A phenylalanine lay on one of the target's strands, its ring exposed among hydrophobic neighbours, and the long side of a helix could rest across it. The target was pyridoxamine 5'-phosphate oxidase from Cytophagales, possibly just one domain of it, and the binder was a helical miniprotein of 66 residues. Nobody measured binding here: every structure and every outcome came from computation.

Here was the target: MEGVIPAVVATSSSDGVPNITFISRLYKIDEAHVGLSYQFMNKTWRNLTENTACTAFITFADTMAMWKLKLQFVQEVKEGPVFEEMEMQLMALATPHHIDFSLHAALICRIVAVEPVFAGANI

And here was the starting design: SMLYLFIHAMQLVAAVFEFYSDPDVQAKAKALADFMKENPNPEDWSKEQEKEFKKLLGEVLEEINQ

Predicted complex (target, then binder):
Amino acid sequence: MEGVIPAVVATSSSDGVPNITFISRLYKIDEAHVGLSYQFMNKTWRNLTENTACTAFITFADTMAMWKLKLQFVQEVKEGPVFEEMEMQLMALATPHHIDFSLHAALICRIVAVEPVFAGANI
Amino acid sequence: SMLYLFIHAMQLVAAVFEFYSDPDVQAKAKALADFMKENPNPEDWSKEQEKEFKKLLGEVLEEINQ
Repeated sequence: MEGVIPAVVATSSSDGVPNITFISRLYKIDEAHVGLSYQFMNKTWRNLTENTACTAFITFADTMAMWKLKLQFVQEVKEGPVFEEMEMQLMALATPHHIDFSLHAALICRIVAVEPVFAGANI
Repeated sequence: SMLYLFIHAMQLVAAVFEFYSDPDVQAKAKALADFMKENPNPEDWSKEQEKEFKKLLGEVLEEINQ
């Protein structure tokens, strides 16, 4: 996971209206689950309550390889070990820049599929 | 950093091409993609290249939020 830095998440309403949002880091919880940091994404949250299917585009910074993760939203958590770990990692990124930062929620998602988008041959 | 924004812009363009059918959104994403193809080394960008990139990225974001 440390090589996976930025992510973009696509969600859609029950009527199929898309929304795209940036997240700073996608967090691996275990082999079948990831956590998305929710920091001010009201449209994304609304879509996920209506349609739990979402897609994350992640990039490995060392190779510039891009992967598509097909996800199923399971639950939002605002406390507990996953939330605290994600908040700690985000605060560690913010501390050198003297930014006080707190995580609104962690969105727990199941990994349904993993597909390549770009192999990163041309870095 | 510009590399970080460049990575996000690549992800944004890929997501727009897959999930947005609106031709105005598609056109803005293509313009950003073309800029990144022609200027693939963000760590070496001039101030003028950084300004153009941020302008193109902002236009995509404005279009998807309409």

That phenylalanine was the target's Phe57, and the binder's first helix surrounded it with Gln11, Ala14, Ala15 and Phe19. Binder Ile7 and Met10 met target Met64, binder His8 and Leu12 met target Phe22, and binder Glu18 formed a salt bridge with target Lys68. Every mutation was made in the binder, on the best design so far, which I'll call the incumbent.

Consider His8Tyr/Gln11Asp/Glu18Lys/Leu61Phe, which was predicted to worsen binding greatly. No reliable pose emerged. Gln11 had hydrogen-bonded to the target's backbone and Thr59, and aspartate would bring a shorter reach and a charge into greasy surroundings. Lys18 would face like charge at target Lys68, while positions 8 and 61 both grew bulkier beside target Phe22. Any of these could have been responsible.

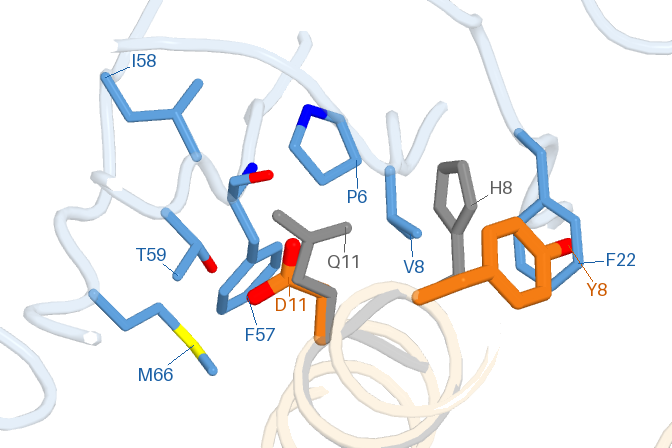
Gln11Asp and His8Tyr laid onto the earlier pose near target Pro6, Phe22, Phe57 and Thr59, with old side chains gray, new ones orange and target residues blue. The close-ups each come from a single predicted structure, whose polar contacts are dashed; only those that persist from model to model count as bonds in the text.

Judged against the incumbent, His8Gln/Met10Arg/Phe19His/Glu48Lys had a far looser predicted hold. It could not be placed with confidence. His8 had touched target Pro6 and Phe22, Met10 had lain against target Met64 and Met66, and Phe19 had covered target Ala10, Thr55 and Phe57. Position 48 had no steady contact. With so much changed at once, the blame could not be assigned.

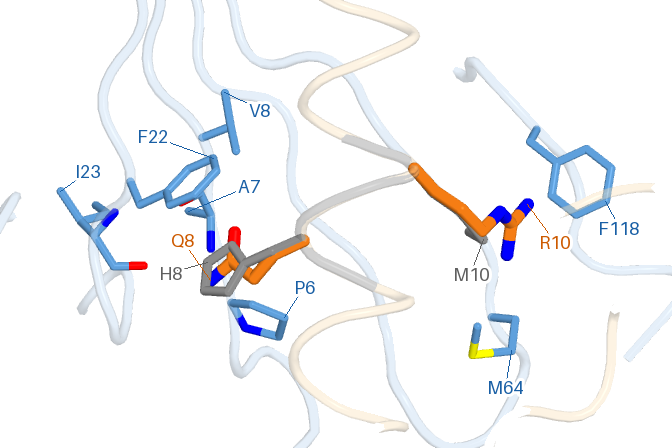
His8Gln and Met10Arg laid onto the earlier pose, with target Pro6, Phe22 and Met64.

Introduced into the incumbent, Met10Arg/Trp45Tyr produced a gain in predicted binding. Arg10 kept the contacts with target Met64 and Met66, reached target Ile123 and hydrogen-bonded to the backbone of Met64. Arginine can do both jobs, with a greasy stem and a polar tip. Binder Gln11 also traded its backbone bonds to target Pro6 and Phe57 for one to Thr59. Position 45 stayed off the interface, so arginine was the likelier contributor, though it was not tested alone. This mutant became the incumbent.

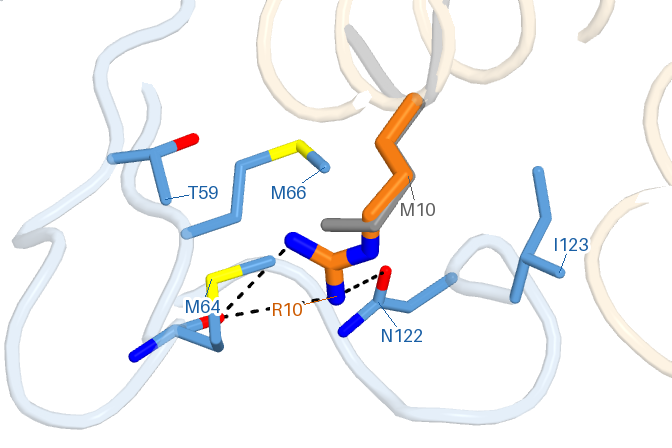
Met10Arg with target Met64, Met66 and Ile123.

For Leu12Tyr, modelled binding was much weaker than the incumbent's. Leucine had nestled against target Ile20 and Phe22, and with tyrosine no convincing complex formed. I inferred that the space suited a compact aliphatic group and could not take a long ring ending in a hydroxyl.

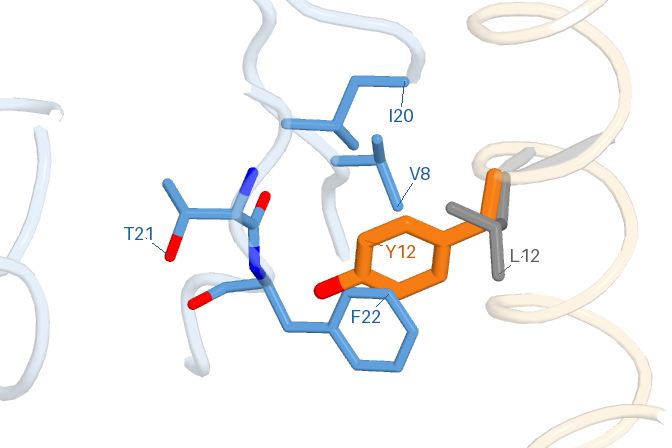
Leu12Tyr laid onto the earlier pose, beside target Ile20 and Phe22.

Take Phe19Leu, which sharply worsened predicted binding. The ring had spanned target Ala10, Thr55 and Phe57, whereas leucine reached only Ala10. Binder Ile7 also slipped away from target Ala61. Hydrophobicity alone was apparently insufficient, and this patch seemed to need the breadth of an aromatic ring.

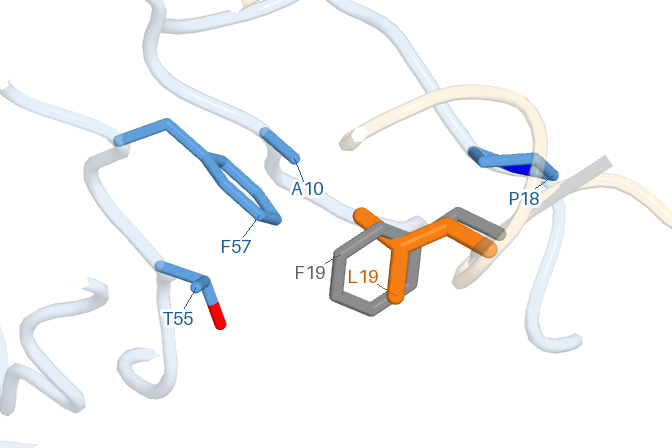
Phe19Leu with target Ala10, Thr55 and Phe57.

Against the incumbent, the computed grip of Phe6Asn was far looser. Phe6 had rested on target Met64, a favourable pairing of ring and sulfur, and the mutant found no dependable pose. A small amide probably could not replace that packing, and asparagine may also have weakened the helix.

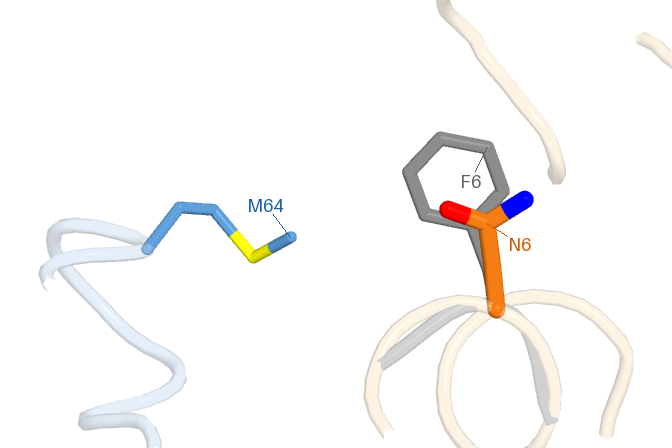
Phe6Asn laid onto the earlier pose, next to target Met64.

Introducing Ile7Val/Leu12Pro brought a large loss in predicted binding. The pose became uncertain. Valine would trim the side chain that met target Thr59, Ala61 and Met64. Proline would give up leucine's fit against target Ile20 and Phe22 and remove a backbone hydrogen bond in mid-helix. I suspected proline most, but the two were not separated.

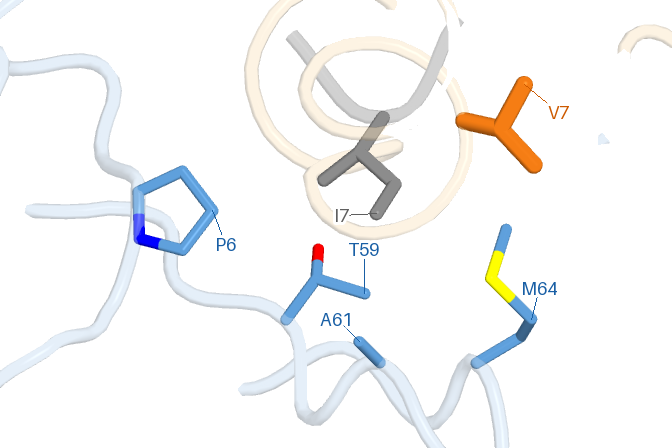
Ile7Val laid onto the earlier pose, with target Thr59, Ala61 and Met64.

The Arg10Tyr/Ala15Glu mutant was expected to bind much less strongly than the incumbent. It had no trustworthy pose. Tyrosine replaced the flexible arginine that bonded to the backbone of target Met64, and glutamate put bulk and charge where alanine had fitted against target Ile20 and Phe57. Either could plausibly have disrupted the fit.

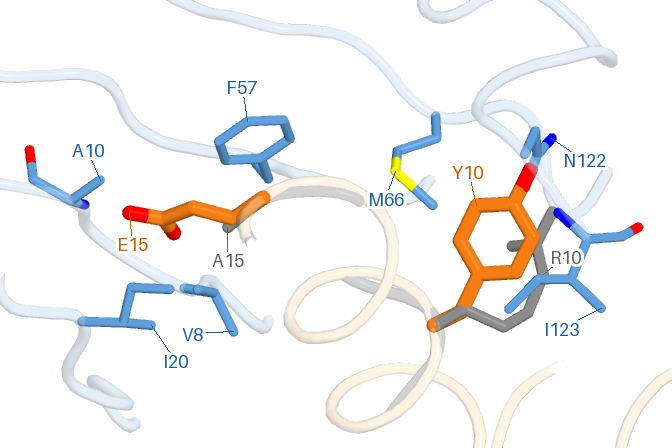
Ala15Glu and Arg10Tyr laid onto the earlier pose, with target Ile20, Phe57, Met66 and Ile123.

Consider Ser21Thr/Lys30Gln/Lys37Arg/Glu48Lys, which left predicted binding about where it was. Gln30 grazed target Asn122, Arg37 lost the contact lysine had made with target Ile123, and positions 21 and 48 stayed clear of the target. These peripheral exchanges seemed to matter little, and the incumbent stayed.

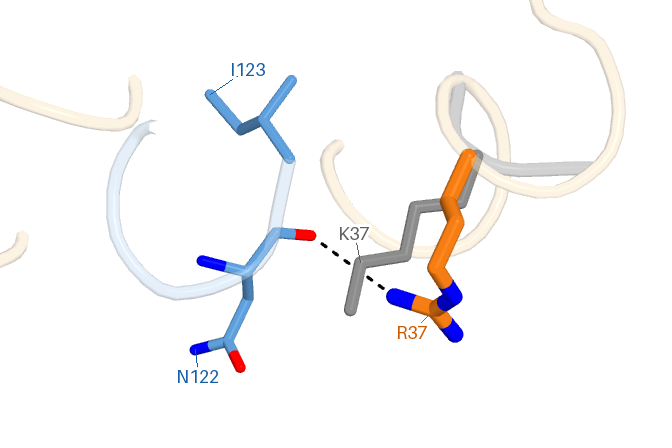
Lys37Arg near target Asn122 and Ile123.

Judged against the incumbent, Gln11Ile/Met36Leu held on far more loosely in the prediction. Isoleucine still packed among target Val8, Phe57, Ile58 and Met66, but it could not make glutamine's hydrogen bonds to the side chain and backbone of Thr59. Leu36 lost target Ile123, and binder Leu12 and Leu61 lost target Ile20 and Phe22, respectively. My reading, short of proof, was that a polar anchor had gone, leaving target groups covered but without partners.

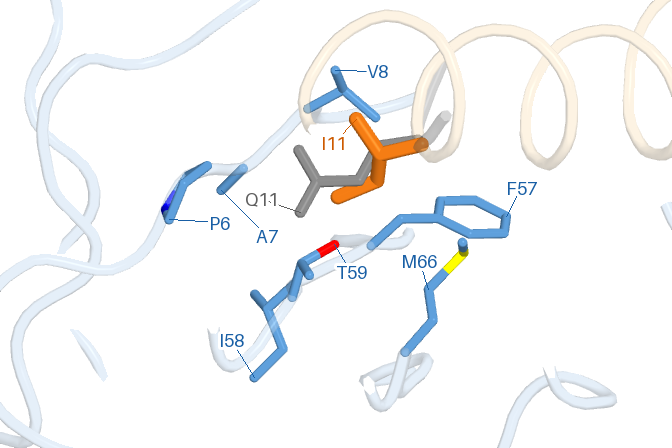
Gln11Ile among target Val8, Phe57, Thr59 and Met66.

Placed in the incumbent, Ile7Tyr/Asn65Trp produced a steep fall in computed binding. No pose was well supported. Ile7 had fitted against target Thr59, Ala61 and Met64, whereas Asn65 had only brushed target Lys43. Crowding by tyrosine seemed the likelier problem, although tryptophan could have contributed.

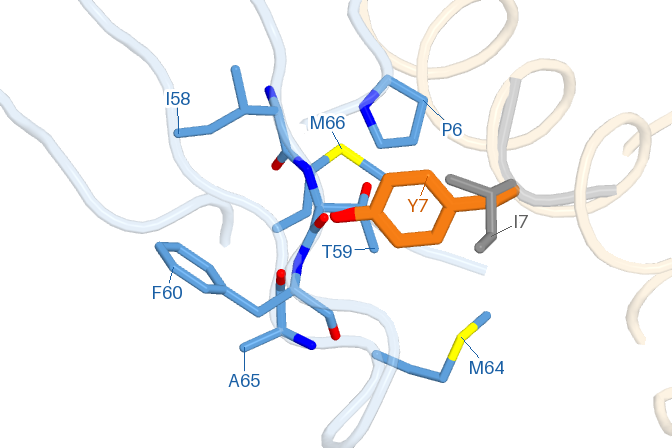
Ile7Tyr laid onto the earlier pose, with target Pro6, Thr59 and Met64.

With His8Leu/Glu38Asp, predicted binding was about as strong as the incumbent's. Leucine touched target Pro6 and Phe22 just as histidine had, and position 38 remained out of contact. Binder Gln11 regained its bond to the backbone of target Pro6, while binder Met36 lost target Ile123. Histidine's polar ring appeared dispensable, but the mutations were not kept.

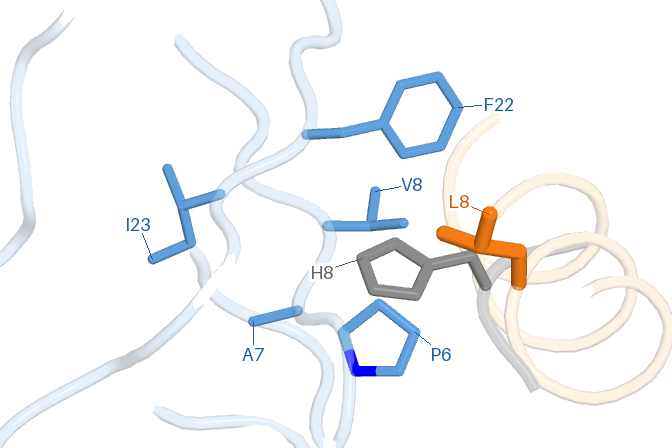
His8Leu beside target Pro6 and Phe22.

Now take His8Gln/Arg10Met/Ser21Asp/Tyr45Trp, which made predicted binding much worse. No clear pose survived. This mutant undid the earlier accepted pair, giving up arginine's bond to target Met64, and again put glutamine against target Pro6 and Phe22. Position 21 had made no steady contact. Both mutants carrying Gln8 had now fared badly, which made it a suspect without isolating it.

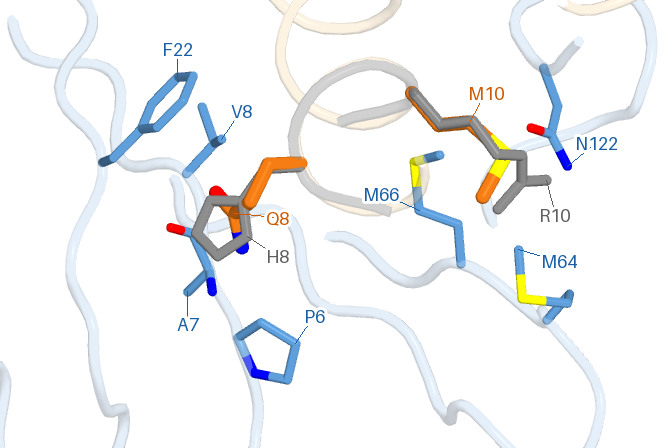
His8Gln and Arg10Met laid onto the earlier pose, with target Pro6, Phe22, Met64 and Met66.

Compared with the incumbent, His8Ala had a firmer predicted hold. Even this small side chain touched target Pro6 and Phe22. Binder Gln11 recovered its bond to the backbone of target Pro6, and binder Met36 let go of target Ile123. The leucine mutant had shown those same shifts without a gain, so contacts alone did not explain the result. Perhaps alanine, which favours helices, simply let this one settle more comfortably. His8Ala was carried forward.

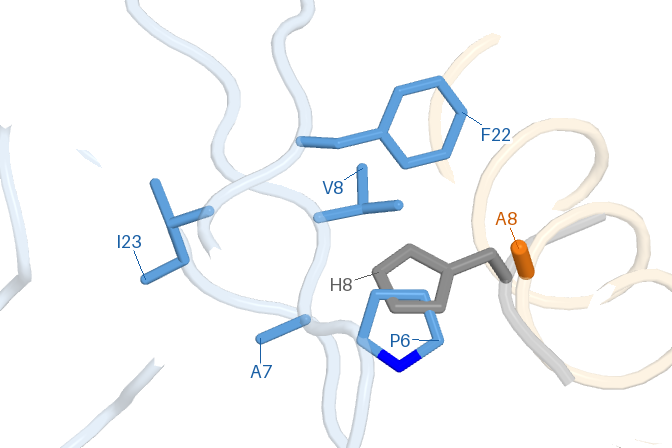
His8Ala beside target Pro6 and Phe22.

Introduced into this new incumbent, Lys37Arg produced no net change in modelled binding. Lysine had touched target Asn122, and arginine skimmed target Ile123 instead. One long cation seemed as good as another beside the target's tail, and lysine stayed.

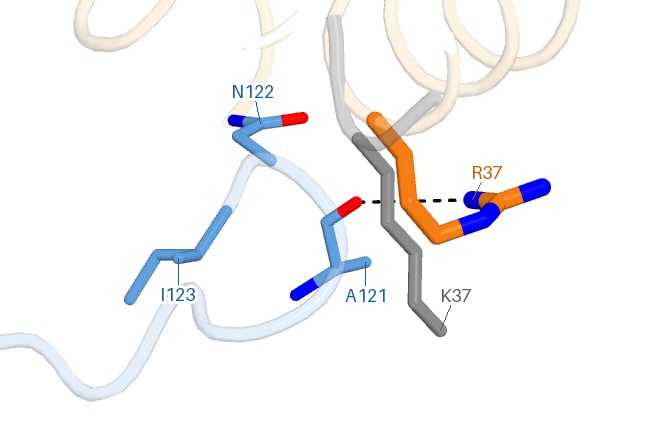
Lys37Arg with target Ala121, Asn122 and Ile123.

For Leu3Asn/Tyr4Phe/Ala14Gly/Glu18Arg, computed binding was far weaker than the incumbent's. Its placement was unreliable. Leu3 and Tyr4 had made only glancing contacts, so I looked to the other two. Glycine would remove the methyl resting on target Phe57 and Met66 and loosen the helix, while arginine would turn the salt bridge with target Lys68 into repulsion. Their separate costs remained unknown.

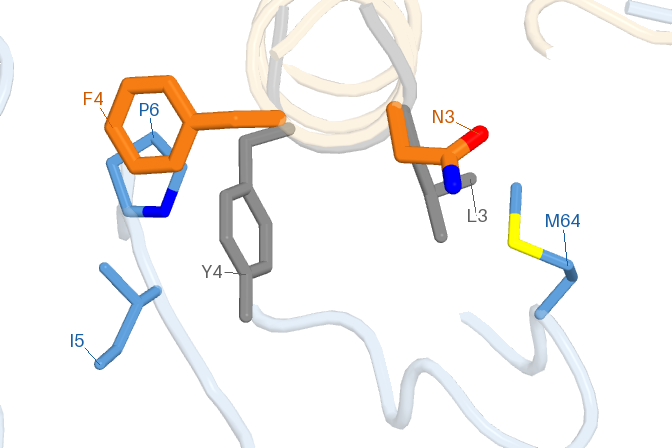
Tyr4Phe and Leu3Asn laid onto the earlier pose, with target Ile5, Pro6 and Met64.

Consider Leu5Glu/Val25Thr/Lys30Gln/Glu43Lys, which improved predicted binding. None of these positions touched the target steadily, before or after, and binder Ile7 actually lost its contact with target Ala61. The contacts therefore offered no explanation. A more polar surface might have suited the binder's own fold, but that was conjecture. All four mutations passed into the incumbent.

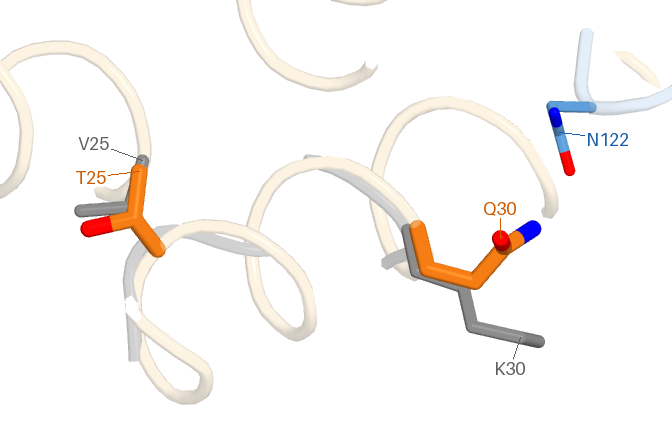
Lys30Gln and Val25Thr, with target Asn122.

Judged against that incumbent, Ala15Pro/Glu18Arg had a much looser predicted hold. It yielded no credible pose. Proline would distort the helix just where alanine met target Ile20 and Phe57, and arginine would again confront target Lys68 with a positive charge. Either could have been enough.

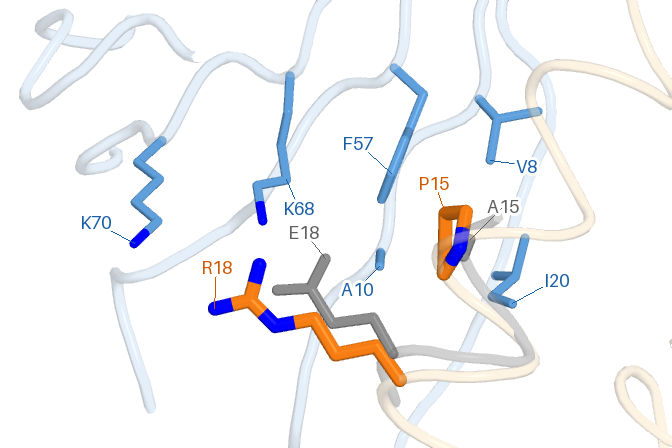
Ala15Pro and Glu18Arg laid onto the earlier pose, with target Ile20, Phe57 and Lys68.

The best design overall thus carried Leu5Glu/His8Ala/Met10Arg/Val25Thr/Lys30Gln/Glu43Lys/Trp45Tyr. Its modelled interface was confident, and its predicted binding was far better than at the start.

Here was its sequence: SMLYEFIAARQLVAAVFEFYSDPDTQAKAQALADFMKENPNPKDYSKEQEKEFKKLLGEVLEEINQ

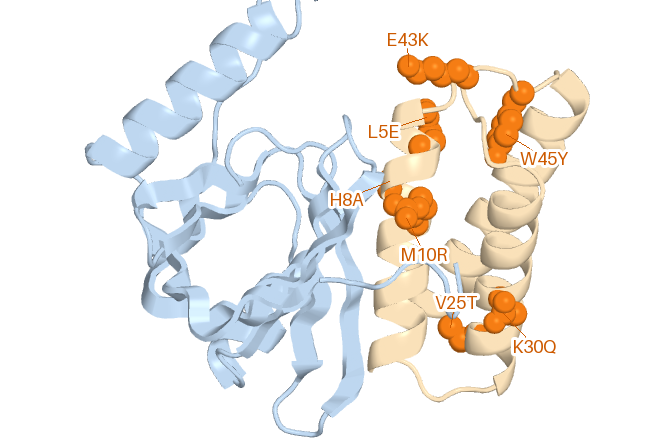
The final complex, with the target pale blue, the binder pale orange and side chains that differ from the start as orange spheres.

So what did this target want? The predictions favoured an unbroken helix laid across its hydrophobic strands. Single mutations gave the clearest lessons: binder position 19 did best with phenylalanine over target Ala10, Thr55 and Phe57, position 12 with leucine against target Ile20 and Phe22, position 6 with phenylalanine on target Met64, and position 8 with a small alanine by target Pro6 and Phe22.

The evidence elsewhere came from combined mutations and was softer. It favoured isoleucine at binder position 7 and alanines at 14 and 15, along with well-placed polar groups: Gln11 bonding to target Thr59 and the backbone of Pro6, Arg10 bonding to the backbone of target Met64, and Glu18 pairing with target Lys68. Conservative changes at the rim, as at position 37, made little predicted difference. What the predictions argued against was extra bulk at binder positions 7, 12 and 15, smaller side chains at 6 and 19, loss of hydrogen bonding at 11, positive charge at 18, and proline or glycine within the binding helix.